Minibinder variants against mitochondrial distribution and morphology protein 35

The target is mitochondrial distribution and morphology protein 35 from Plasmodiidae.

Target sequence: MDNTKKETAKDTIKAQLEAIEECKEKKEKYVKCFNNWYKNNFLKGDLTQACDDYYEDYQICILNDLNKKGLGHLTNLQKEK

Starting binder: NPYEKFAEGAAYFFGLSPELSEEQEELLELSLEDIEPIEAAEGEGGEPSEEQIMFRIADALFIVALNAKIKELKN

Computed backbone of the complex, before any changes:
Amino acid sequence: MDNTKKETAKDTIKAQLEAIEECKEKKEKYVKCFNNWYKNNFLKGDLTQACDDYYEDYQICILNDLNKKGLGHLTNLQKEK
Amino acid sequence: NPYEKFAEGAAYFFGLSPELSEEQEELLELSLEDIEPIEAAEGEGGEPSEEQIMFRIADALFIVALNAKIKELKN
């Protein structure tokens, strides 16, 4: 395993975790909705889709935060493979 | 196992493939390492609650899903 590749992956994860902290208001809304869906729907075998708006708002917030910091390239595993 | 069922629910909720690529599995493992363990109060003996463990799992899977989504958006 290449140490450089491992370190790049950890840097990516850290940047994304920091963006999650910056977007924690959006995270709290989606987590509240997700937990409710999990307990009341998923555990009962009900896979009805829910919380799409909260989930997308959270993702968009994170993508915007990373782009503002010039870290948009750290938002995925963009290896030339 | 309630944690495995939660991980299945979170993966489904995030739209992840049931078979993660090798890079996604490595990212998941690294994300679980970097997501800080739940800090228990020193007087509680150091065991995290189920909810705290589930938040760690959800955050790690969200990182994997975020990377997959960003790759789609950049195409």

All structures and binding outcomes described here are computed predictions, and none comes from an experiment.

The first design has valine in place of binder Asp34, an edit that is expected to help. Aspartate forms a salt bridge with target Lys10 and rests against Ile13. Valine gives up the charge pair but lies against target Lys10, Ile13 and Lys14, probably suiting the nonpolar surface formed by the isoleucine and the lysine stems. This design becomes the incumbent, the best so far and the base for further edits.

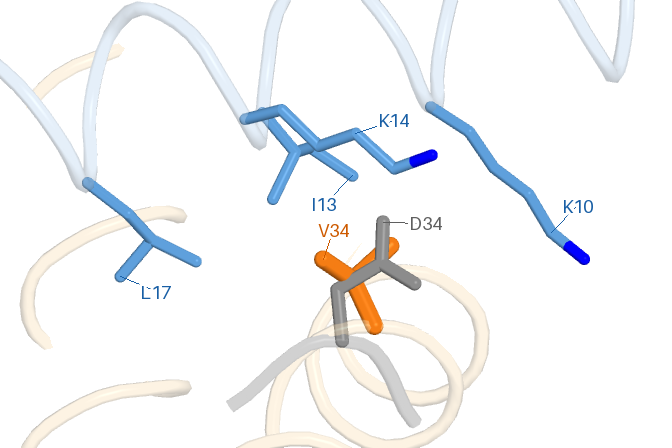
Binder Asp34 (gray) and its replacement valine (orange) are shown with target Lys10, Ile13, Lys14 and Leu17 (blue). The close-ups each come from a single predicted structure, whose polar contacts are dashed; only those that persist from model to model count as bonds in the text.

Histidine in place of binder Phe13 is also expected to help, and it is carried forward. Both rings sit against target Tyr30, Phe34 and Trp37. Histidine loses a contact with target Cys51 but adds hydrogen bonds to Tyr30 and the backbone of Ala50, which suggests that this aromatic site rewards a ring with polar atoms.

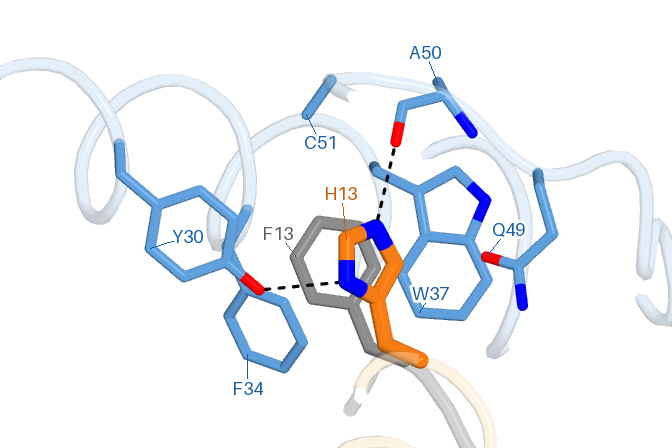
Histidine replaces binder Phe13 near target Tyr30, Phe34, Trp37 and Ala50.

With asparagine in place of binder Phe14, little change is expected, and the incumbent stays. Phenylalanine touches target Tyr30 and Tyr55, while asparagine keeps only Tyr55 and forms a hydrogen bond to it. That bond may offset the lost packing.

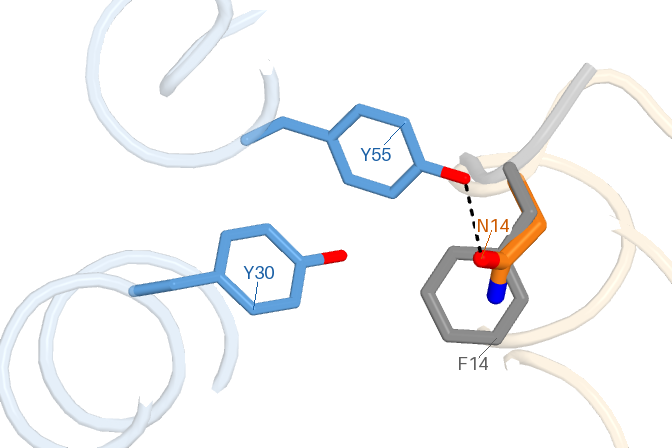
Asparagine replaces binder Phe14 beside target Tyr30 and Tyr55.

Isoleucine in place of binder Lys5 is expected to be neutral and is not kept. Lysine lies along target Phe42 and Leu43, whereas isoleucine only grazes these and Tyr38. The packing at this position seems to contribute little.

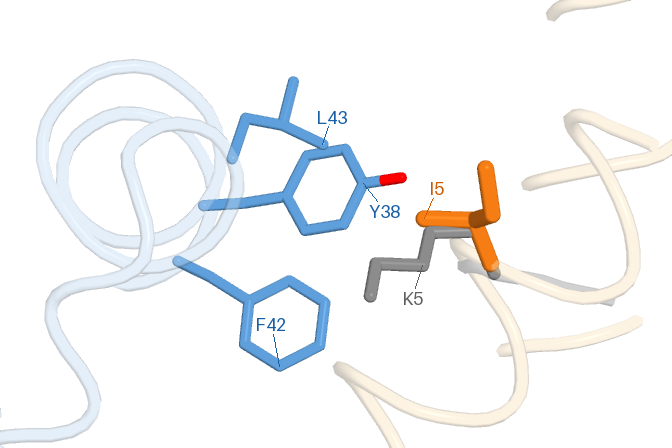
Isoleucine replaces binder Lys5 near target Tyr38, Phe42 and Leu43.

Putting lysine in place of binder Tyr12 is expected to hurt, so tyrosine remains. Tyrosine nestles against target Trp37, Leu47 and Gln49, with one hydrogen bond to the Leu47 backbone and another from its own backbone to Gln49. Lysine loses both bonds and the tryptophan contact, and hardly reaches the other two residues. A flexible, charged chain is probably a poor substitute for the ring.

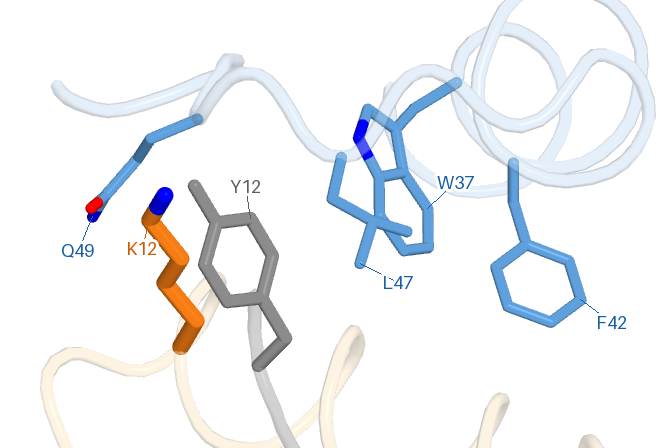
Lysine replaces binder Tyr12 near target Trp37, Leu47 and Gln49.

Tryptophan in place of binder Asp59 is expected to hurt badly, and the incumbent stands. Aspartate makes a salt bridge with target Lys27. Tryptophan still touches that lysine but cannot pair with its charge, and the added bulk may also be hard to accommodate.

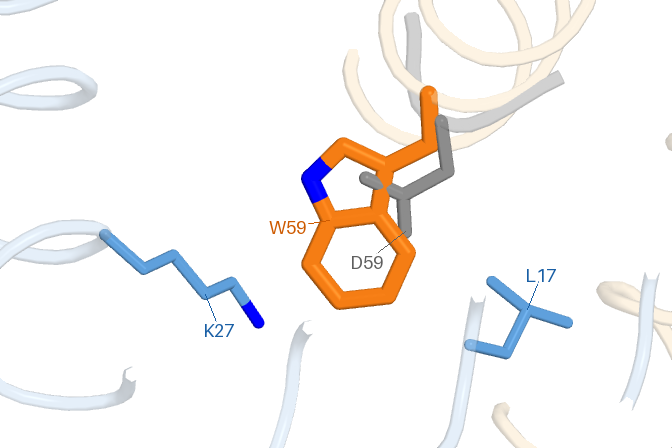
Tryptophan replaces binder Asp59 near target Leu17 and Lys27.

The next design has arginine in place of binder Tyr12, which is expected to hurt and is set aside. Like lysine, arginine merely brushes target Leu47 and Gln49, losing Trp37 and both hydrogen bonds. Both edits also cost contacts elsewhere, including the salt bridge from binder Asp59 to target Lys27, so the tyrosine may help seat the binder as a whole.

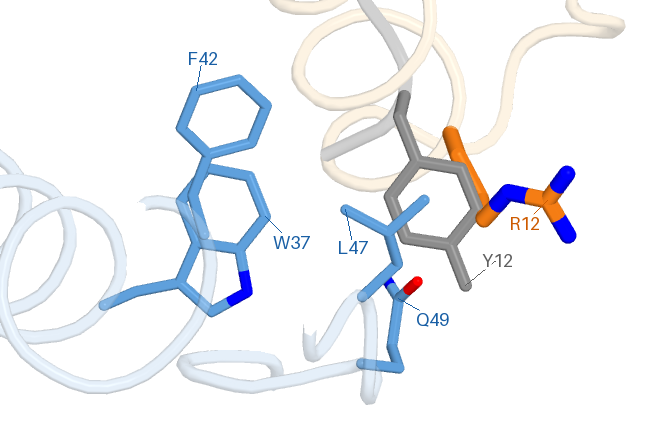
Arginine replaces binder Tyr12 near target Trp37, Leu47 and Gln49.

Glutamate in place of binder Pro37 is expected to help, and this design becomes the incumbent. Proline has no lasting contact with the target, while glutamate reaches from the binder's second helix to form a salt bridge with target Lys10. Binder Glu33 also gains one with target Lys6. Extra negative charge plausibly suits this lysine-rich stretch.

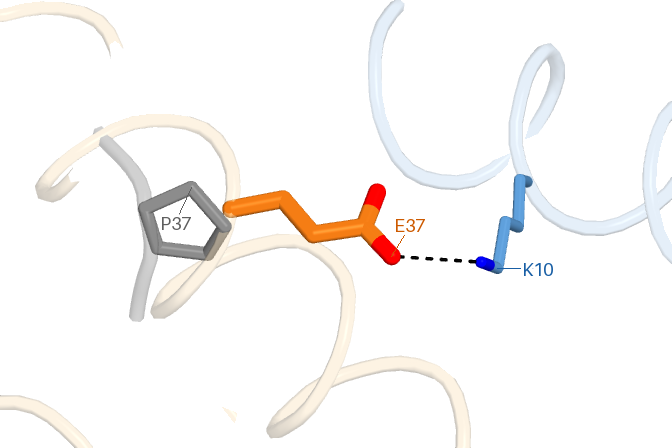
Glutamate replaces binder Pro37 beside target Lys10.

Valine in place of binder Gly9 is expected to hurt a great deal, so glycine stays. Glycine makes only glancing contact with target Phe34, Trp37 and Phe42. Valine presses against target Trp37, Tyr38 and Phe42, but its neighbours let go: binder Lys5 loses target Leu43, binder Glu8 loses target Phe42, and the backbone of binder Phe6 loses its hydrogen bond to target Tyr38. The added side chain appears to wedge the first helix away from the target.

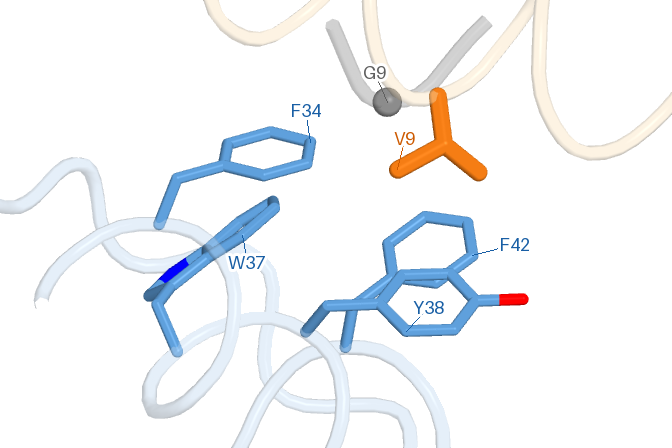
Valine replaces binder Gly9 among target Phe34, Trp37, Tyr38 and Phe42.

With tryptophan in place of binder His13, the edit is expected to hurt, and histidine is retained. The larger ring still meets target Tyr30, Phe34 and Trp37 and adds Cys51, much as phenylalanine does, but the hydrogen bonds to Tyr30 and Ala50 disappear. Binder Tyr12 also loses its hold on target Gln49. This supports the idea that histidine's polar bonds matter more here than ring area.

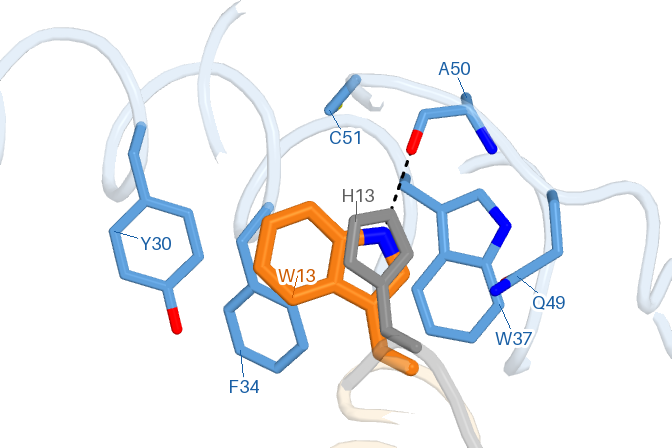
Tryptophan replaces binder His13 near target Tyr30, Phe34, Trp37 and Cys51.

Tyrosine in place of binder Gly9 is expected to hurt severely and is dropped. Where glycine scarcely meets the target, the ring lies against target Phe42 and Leu47, yet binder Lys5, Phe6 and Glu8 lose the same contacts as with valine. That two such different side chains cause the same losses points to a lack of room.

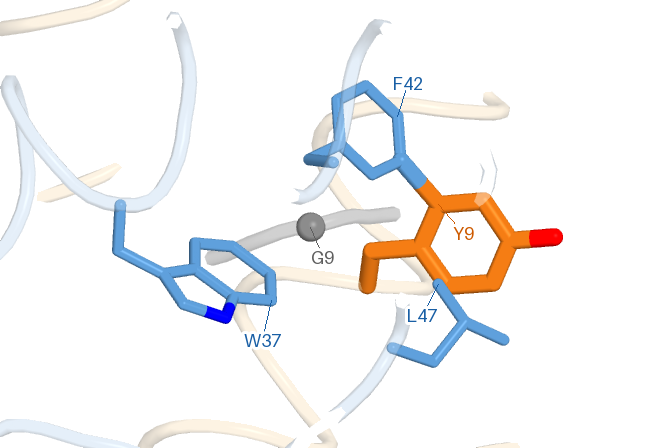
Tyrosine replaces binder Gly9 near target Trp37, Phe42 and Leu47.

In the binder's third helix, valine in place of Leu66 is expected to hurt, leaving the incumbent as it is. Leucine spans target Gln16, Ile62 and Leu63, while valine reaches only Ile62. It is probably too short to fill the site.

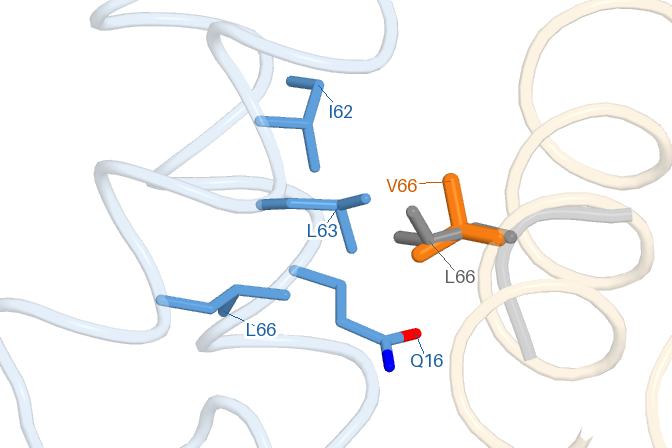
Valine replaces binder Leu66 near target Gln16, Ile62 and Leu63.

Serine in place of binder Lys74 is expected to make little difference and is not adopted. Lysine, near the end of the binder, only skims target Gly72, His73 and Asn76, and serine keeps just a faint contact with Asn76. There seems to be little to lose here.

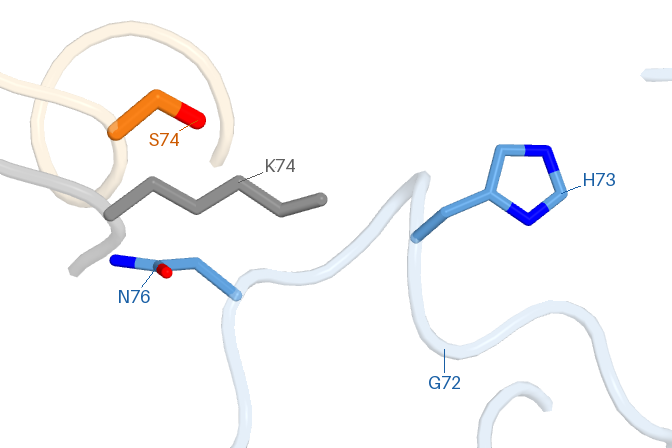
Serine replaces binder Lys74 near target Gly72, His73 and Asn76.

Valine in place of binder Phe14 is expected neither to help nor to hurt, so phenylalanine stays. Valine keeps target Tyr55 and loses Tyr30, while binder Ala10 gains a contact with target Phe34. Since valine fares like asparagine without its hydrogen bond, the simpler reading of both designs is that this position's contact with target Tyr30 is dispensable.

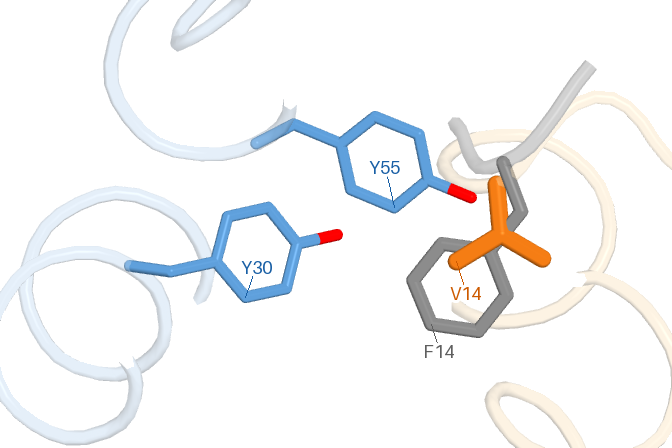
Valine replaces binder Phe14 beside target Tyr30 and Tyr55.

Another design puts tyrosine in place of binder Leu66, an edit that is expected to hurt and is not kept. Tyrosine holds target Ile62 and reaches Thr75 but gives up Gln16 and Leu63. Nearby, binder Lys69 and Ile70 lose target Gln59 and Leu63, respectively. Taken with the valine design, this suggests a site matched to leucine's size and shape.

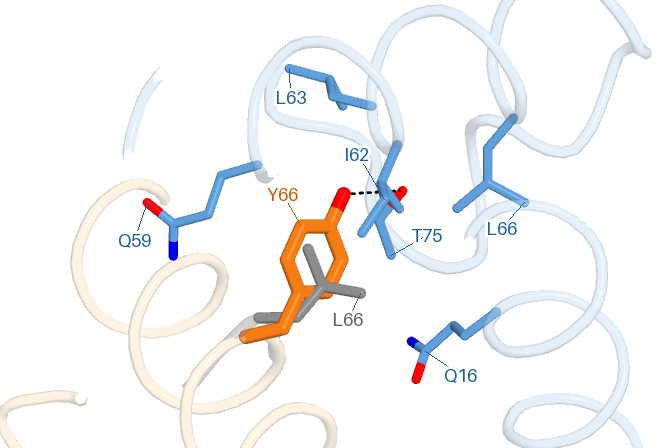
Tyrosine replaces binder Leu66 near target Gln16, Gln59, Ile62, Leu63 and Thr75.

Phenylalanine in place of binder Ala58 is expected to help, and the edit joins the incumbent. Alanine makes no consistent contact with the target, whereas the ring extends from the third helix to target Tyr30, Val31 and Phe34. It probably covers hydrophobic surface that a methyl group cannot reach.

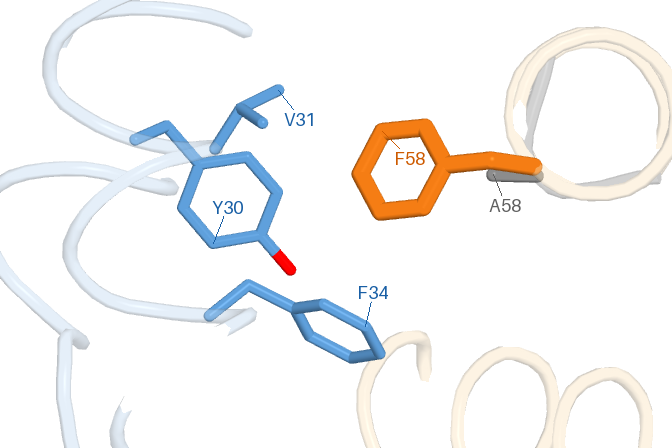
Phenylalanine replaces binder Ala58 beside target Tyr30, Val31 and Phe34.

The best design overall combines His13, Val34, Glu37 and Phe58, and it is predicted to be far better than the starting binder.

Final binder: NPYEKFAEGAAYHFGLSPELSEEQEELLELSLEVIEEIEAAEGEGGEPSEEQIMFRIFDALFIVALNAKIKELKN

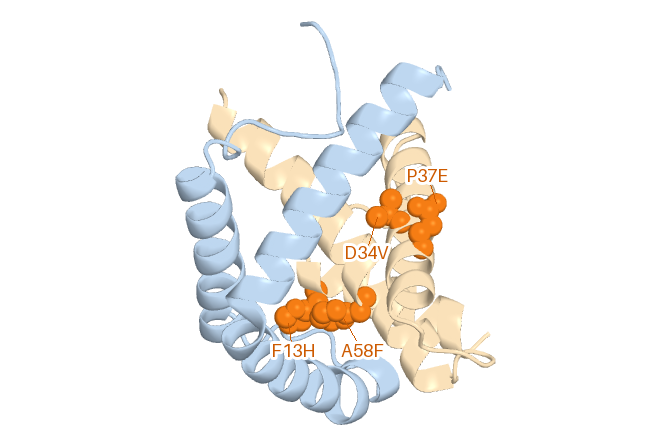
The final complex has the target in pale blue and the binder in pale orange, with side chains that differ from the start drawn as orange spheres.

The predictions favor a binder whose first helix lies close against the target's aromatic patch of Tyr30, Phe34, Trp37, Tyr38 and Phe42. On the binder, that means glycine at position 9 to leave room, tyrosine at 12 to pack and bond with the target loop around Leu47, and histidine at 13 to combine ring packing with hydrogen bonds. In the second helix they favor a small hydrophobic residue at 34 against target Ile13 and an acidic one at 37 facing target Lys10. In the third they favor phenylalanine at 58 against the aromatic patch, aspartate at 59 paired with target Lys27, and leucine at 66 against target Ile62 and Leu63.

Binder positions 5, 14 and 74 tolerate the edits tried. The predictions weigh most heavily against bulk at 9 and tryptophan at 59, and they also disfavor long basic side chains at 12, larger and less polar rings at 13, and either a shorter or a bulkier side chain at 66.